Mutations in a nanobody designed against Planktothrix Csx3

Target, CRISPR-associated protein Csx3 from Planktothrix sp.: KMEVKVTVNGSITLLEIMKDGKAVNPQNPVSHEELAEMLNDLDISGGELVFLSGMPAWAISALALRVKNLFSAVAQYDPRIGGTGGCLVIHSTNPKYKVGQILPLA

Starting nanobody, numbered sequentially along the chain: QVQLVESGGGLVQAGGSLRLSCAASRSVDGILSMGWYRQAPGKQRELVADIGIFGRTRYADSVKGRFTIARDNAKNTAYLQMNSLKPEDTAVYYCNAVILEGGDEDLWGQGTQVTVSS

All structures and changes in binding described here were computed predictions, not measurements.

Variant 1. The starting design, which served as the first reference, received L32Y in CDR1, where the leucine had rested against target P104. The variant was predicted to bind worse. Tyrosine reached target F51 and L103 through A106 and hydrogen bonded to the P104 backbone, but binder S33 lost contact with P104 and binder L100 with target I12. The larger ring may have gained its contacts by displacing its neighbors.

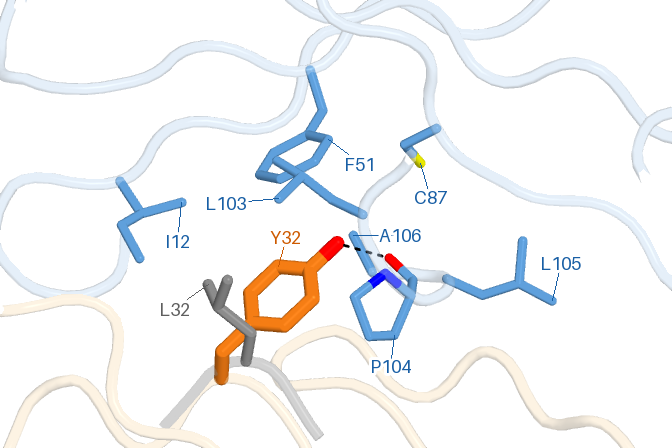
L32Y beside target F51 and L103 through A106, with the old side chain in gray, the new one in orange and target residues in blue. The close-ups each come from a single predicted structure, whose polar contacts are dashed; only those that persist from model to model count as bonds in the text.

Variant 2. L32N was combined with G52A in CDR2. The leucine had contacted target P104, while the glycine had only grazed target L105 and A106. A far weaker binder was expected, and no reliable complex emerged. A polar amide may have suited the proline surface poorly, or the added methyl may have crowded the target, but the two effects could not be separated.

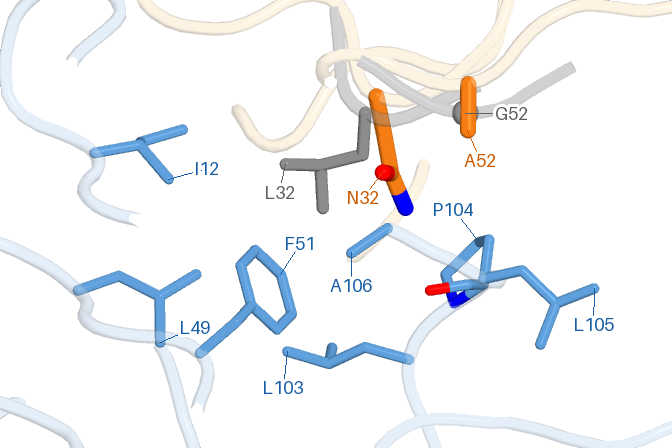
L32N and G52A near target F51, P104, L105 and A106.

Variant 3. R56L in CDR2 and V98L in CDR3 changed an arginine lying against target Y77 and L105 and a valine touching target P104. This pair was predicted to bind much worse. Its placement on the target was uncertain, leaving no contacts to explain the loss or assign it to either leucine.

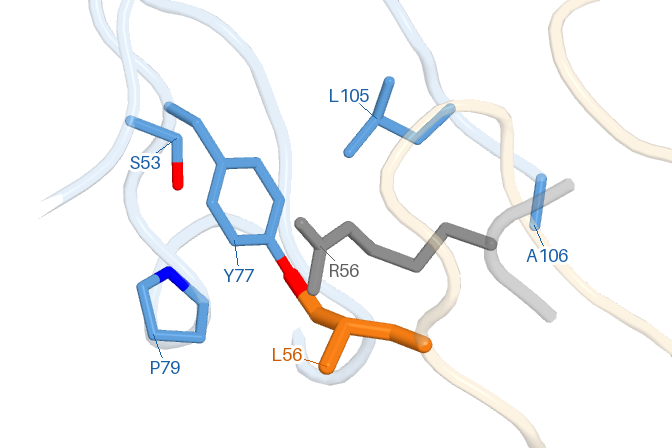
R56L near target Y77, L105 and A106.

Variant 4. G55A and R58Q both lay in CDR2. The glycine had formed a backbone hydrogen bond with target A106, and the arginine had hydrogen bonded to target T84 and contacted T84 and L105. Predicted binding was essentially unchanged, and the reference was retained. Alanine preserved the backbone bond, whereas glutamine kept only the L105 contact. New hydrogen bonds, from binder I53 to target A106 and binder D104 to target Q101, may have offset the loss at T84.

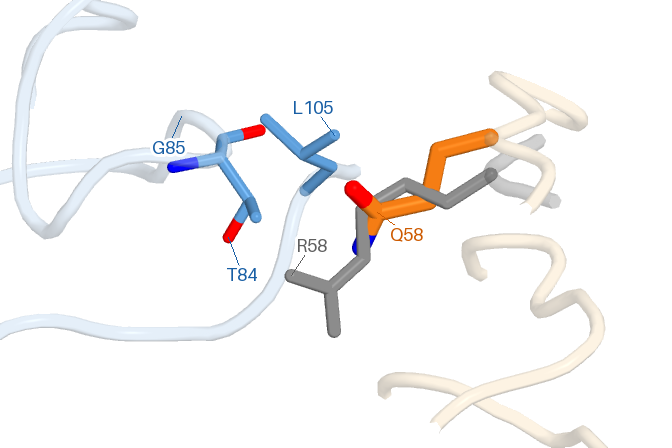
R58Q beside target T84, G85 and L105.

Variant 5. F54V replaced a CDR2 ring that had spread across target strand residues T7, V8, N9, I12, T13 and L14, and had also contacted A106 and hydrogen bonded to it through the backbone. The result was expected to be a weaker binder. The nanobody shifted, leaving valine against target Y77 and drawing binder L32 and S33 away from target P104. Despite new CDR1 hydrogen bonds to target N9 and S11, valine was probably too small to anchor the original arrangement.

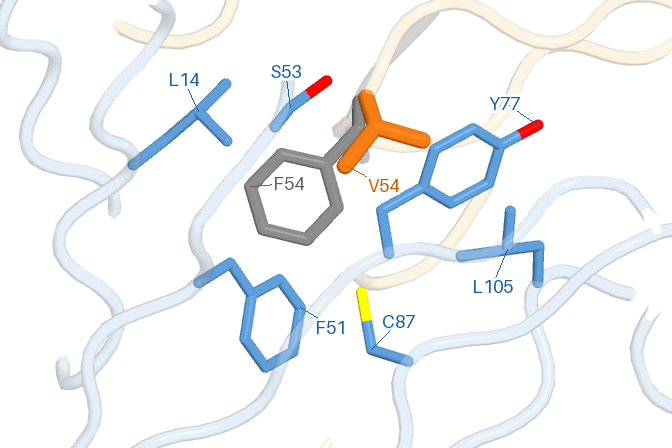
F54V near target L14, F51 and Y77, with the earlier binder superimposed on the new pose.

Variant 6. L100D put a negative charge in CDR3, where leucine had touched target I12, E48 and Y97. The variant was predicted to bind better and became the reference. Aspartate kept the I12 contact, formed a salt bridge with target K96, and made hydrogen bonds to K96 through the backbone and to Y97. These polar partners, which a leucine side chain could not satisfy, apparently outweighed the nearby negative charge of E48.

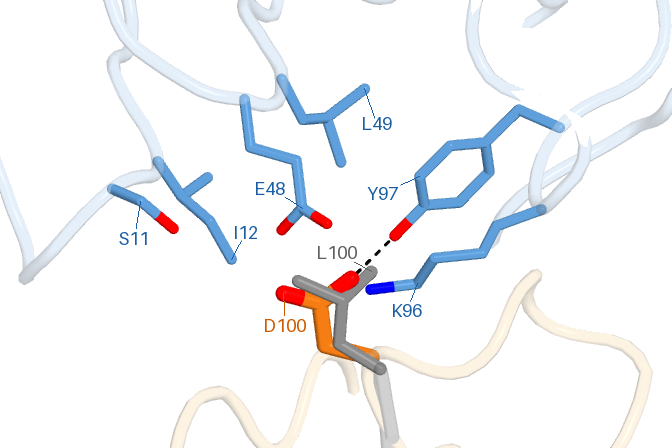
L100D among target I12, E48, K96 and Y97.

Variant 7. G103K and D104V altered adjacent CDR3 residues. The glycine had made only glancing contact with target Y97, Q101 and L103, and the aspartate with Q101. A stronger binder was expected, so both mutations joined L100D in the reference. Valine settled against target K96, Y97 and L103, while the new lysine merely brushed K96. Binder D100 also gained close contact with Y97, and binder R56 a salt bridge with target E16. Nonpolar packing by valine was a plausible source of the gain, although neither mutation was tested alone.

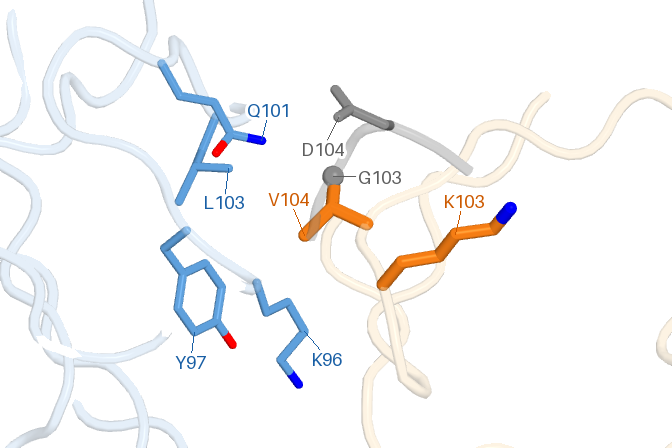
G103K and D104V near target K96, Y97, Q101 and L103, with the earlier binder superimposed on the new pose.

Variant 8. F54L and R58L introduced leucines into CDR2. The phenylalanine had covered the target strand patch, now including F51, and the arginine had contacted target T84 and L105 and hydrogen bonded to T84 and the G85 backbone. The variant was predicted to bind far worse, with no dependable binding geometry. Leucine could supply neither a flat aromatic face nor side-chain hydrogen bonds, and either loss may have contributed.

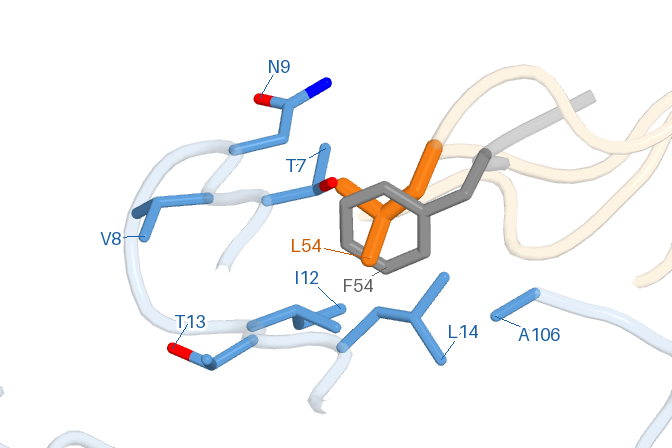
F54L near target T7, V8, N9, I12, T13 and L14.

Variant 9. G52L added a branched side chain to the CDR2 position that had skimmed target L105 and A106. This single mutation was expected to give a much weaker binder. The complex could not be modelled with confidence. Leucine may have found too little room beside the end of the target chain, or disturbed the shape of CDR2.

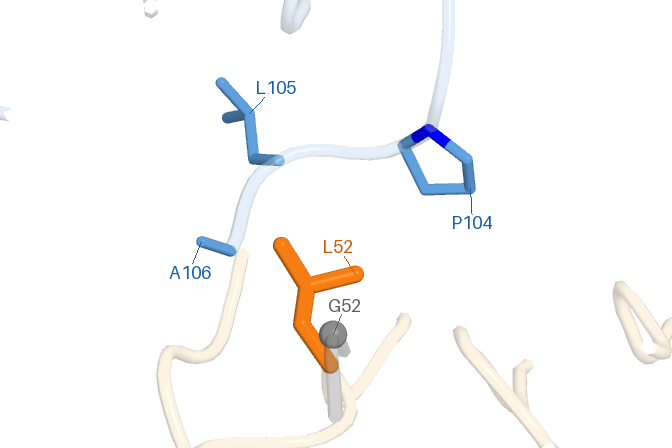
G52L near target P104, L105 and A106.

Variant 10. S33R in CDR1 was paired with I53V in CDR2. The serine had touched target P104 and the isoleucine target N9. Together, the mutations were predicted to bind much worse. Arginine kept P104, reached target L105 and hydrogen bonded to its backbone, while valine kept N9 and gained a backbone bond to target A106. However, binder R56 lost its salt bridge to target E16 and its backbone bond to A106, and binder R58 left L105. The long arginine may have unsettled CDR2, though a role for valine could not be excluded.

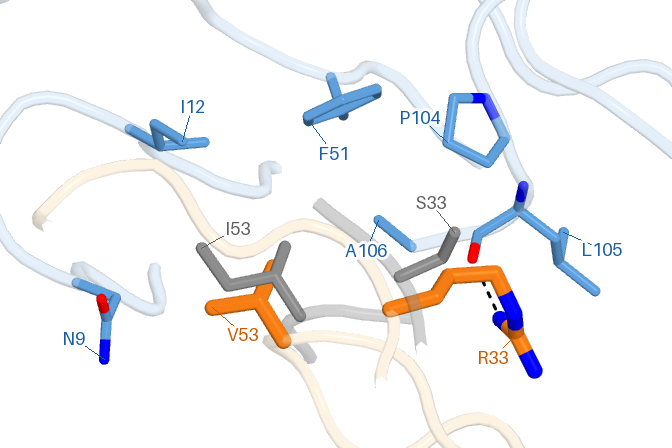
S33R and I53V near target N9, P104, L105 and A106.

Variant 11. G52M and G55R replaced CDR2 glycines, the first in slight contact with target L105 and A106 and the second with A106. A weaker binder was expected. Methionine lay against L105 and A106, while arginine still scarcely reached A106. Binder I53 gained target I12, but binder R56 lost its bonds to target E16, S53 and A106. Flexible methionine was perhaps easier to accommodate than leucine, although the pair still appeared to disturb the loop.

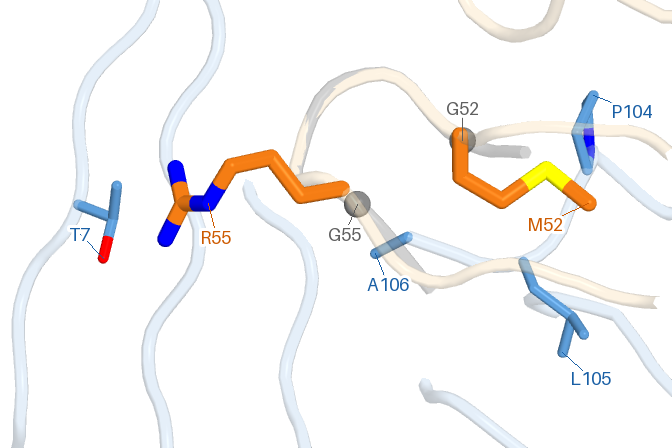
G52M and G55R near target T7, P104, L105 and A106.

Variant 12. I53L and F54E changed the CDR2 isoleucine next to target N9 and the phenylalanine on the strand patch. The variant was predicted to bind far worse and had no well-defined position on the target. A carboxylate would be a poor partner for target V8, I12, L14 and F51, making F54E the likelier cause, but I53L was not examined separately.

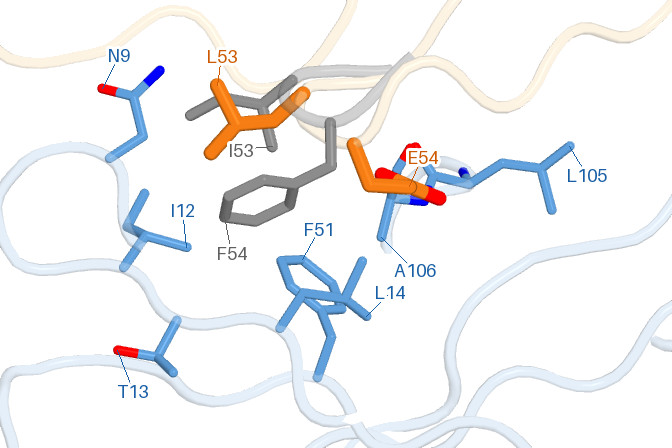
I53L and F54E near target N9, I12, L14 and F51, with the variant superimposed on the earlier design's pose.

Variant 13. G55A in CDR2 was combined with D100E in CDR3. The glycine had grazed target A106, and the aspartate, close to target E48, had formed a salt bridge with K96 and a hydrogen bond with Y97. The variant was predicted to bind about as well as the reference and was not adopted. Glutamate preserved both bonds, though its packing against Y97 was lost, as was that of binder R56 against target Y77. Alanine stayed at the margin. Retaining the carboxylate probably preserved what mattered at position 100.

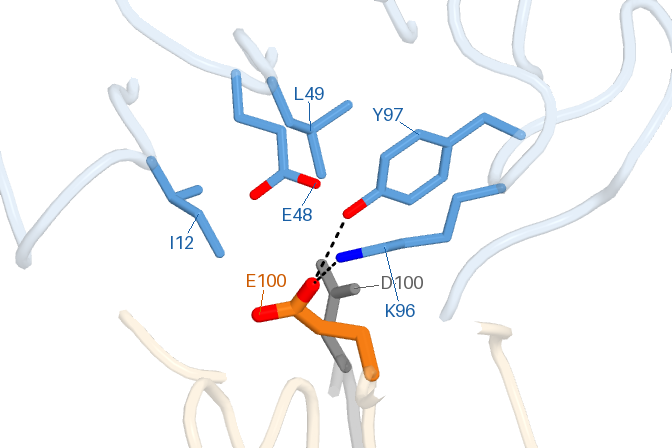
D100E beside target E48, K96 and Y97.

Variant 14. D100E alone lengthened the CDR3 acid that had engaged target K96 and Y97. No appreciable change in binding was expected, and aspartate stayed in the reference. Glutamate again kept the salt bridge and hydrogen bond and remained near target E48, suggesting that charge mattered more than length. Comparison with variant 13 also indicated that G55A was roughly neutral.

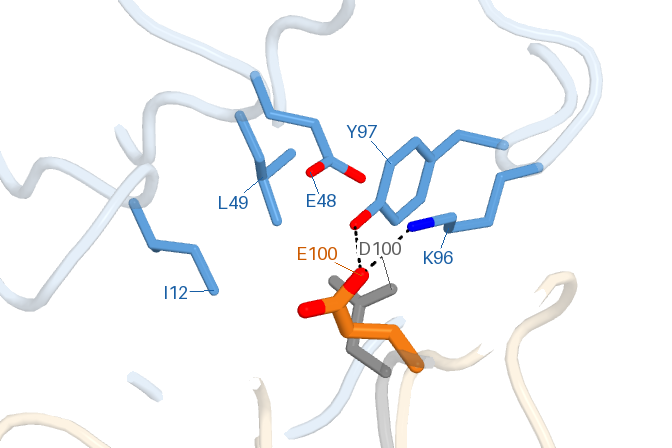
D100E among target I12, E48, L49, K96 and Y97.

Variant 15. L32M in CDR1 accompanied G52L in CDR2, at positions that had contacted target P104 and lightly touched L105 and A106, respectively. The combination was expected to be a far weaker binder. No credible complex was obtained. G52L alone had behaved similarly, so methionine offered no evident rescue and its own effect remained unknown.

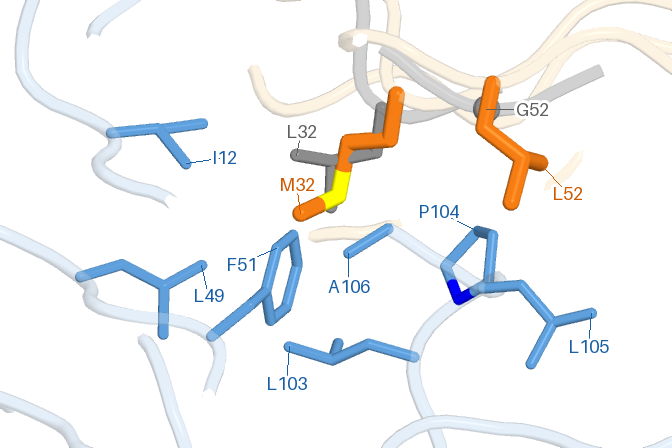
L32M and G52L near target F51, P104, L105 and A106.

Variant 16. F54W enlarged the CDR2 ring that had covered the target strands around V8, I12, L14 and F51. Tryptophan was predicted to bind much worse, and its contacts could not be established. Since the smaller valine had also fared poorly, the patch seemed to require the particular size and shape of phenylalanine, beyond mere hydrophobicity or aromaticity.

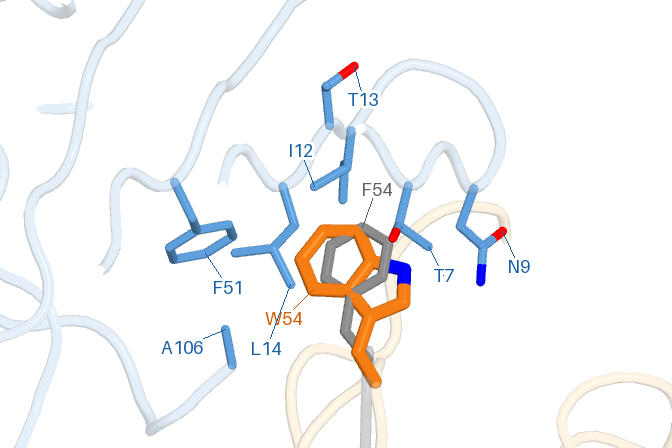
F54W near target T7, N9, I12, L14 and F51.

Variant 17. G30T changed a CDR1 glycine with no consistent target contact. It came with R56I in CDR2, where arginine had formed a salt bridge with target E16, hydrogen bonded to S53 and the A106 backbone, and touched Y77 and A106. The variant was predicted to bind better and became the reference. Threonine just reached target I12, and isoleucine exchanged the arginine's contacts for nonpolar packing against L105. Binder S33 gained a hydrogen bond to the A106 backbone, binder D50 contacted A106, and the binder I53 backbone bonded to target N9, while binder F54 left A106 and binder R58 left L105. A better fit around the end of the target chain may have compensated for the salt bridge, but neither mutation could be credited alone.

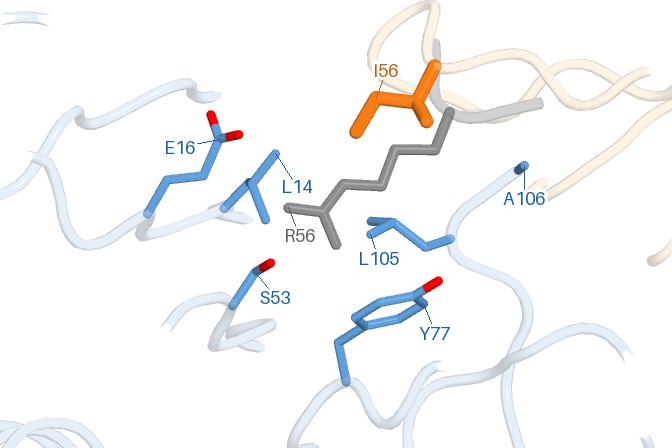
R56I near target E16, S53, Y77, L105 and A106.

Variant 17, carrying G30T, R56I, L100D, G103K and D104V, was the best design overall. Its interface was modelled with confidence, and it was predicted to bind far better than the starting nanobody.

Final sequence: QVQLVESGGGLVQAGGSLRLSCAASRSVDTILSMGWYRQAPGKQRELVADIGIFGITRYADSVKGRFTIARDNAKNTAYLQMNSLKPEDTAVYYCNAVIDEGKVEDLWGQGTQVTVSS

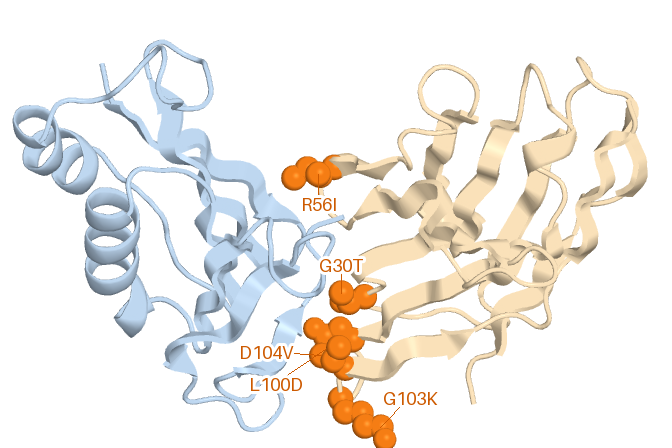
The final complex, with the target in pale blue, the binder in pale orange and side chains that differ from the start as orange spheres.

Against this target, the predictions favored phenylalanine at binder position 54, covering the strand patch around target V8, I12, L14 and F51, with binder I53 beside target N9. They favored an acid at binder position 100, either aspartate or glutamate, to pair with target K96 and Y97. Compact side chains appeared to suit the end of the target chain: binder L32, S33 and V98 met P104, and binder I56 met L105. Binder V104 added nonpolar contact with target Y97 and L103, though it and I56 each arrived with a second mutation. Binder R58 hydrogen bonded to the target T84 and G85 loop, but glutamine had been tolerated there in an early variant.

The predictions disfavored replacing binder F54 or G52 with any residue tried, and placing tyrosine at binder position 32. Arginine at binder position 33 and leucines at 56 and 98 also warranted caution, although they were tested only in pairs. Added bulk that gained contacts locally while costing those of neighboring residues did not improve predicted binding.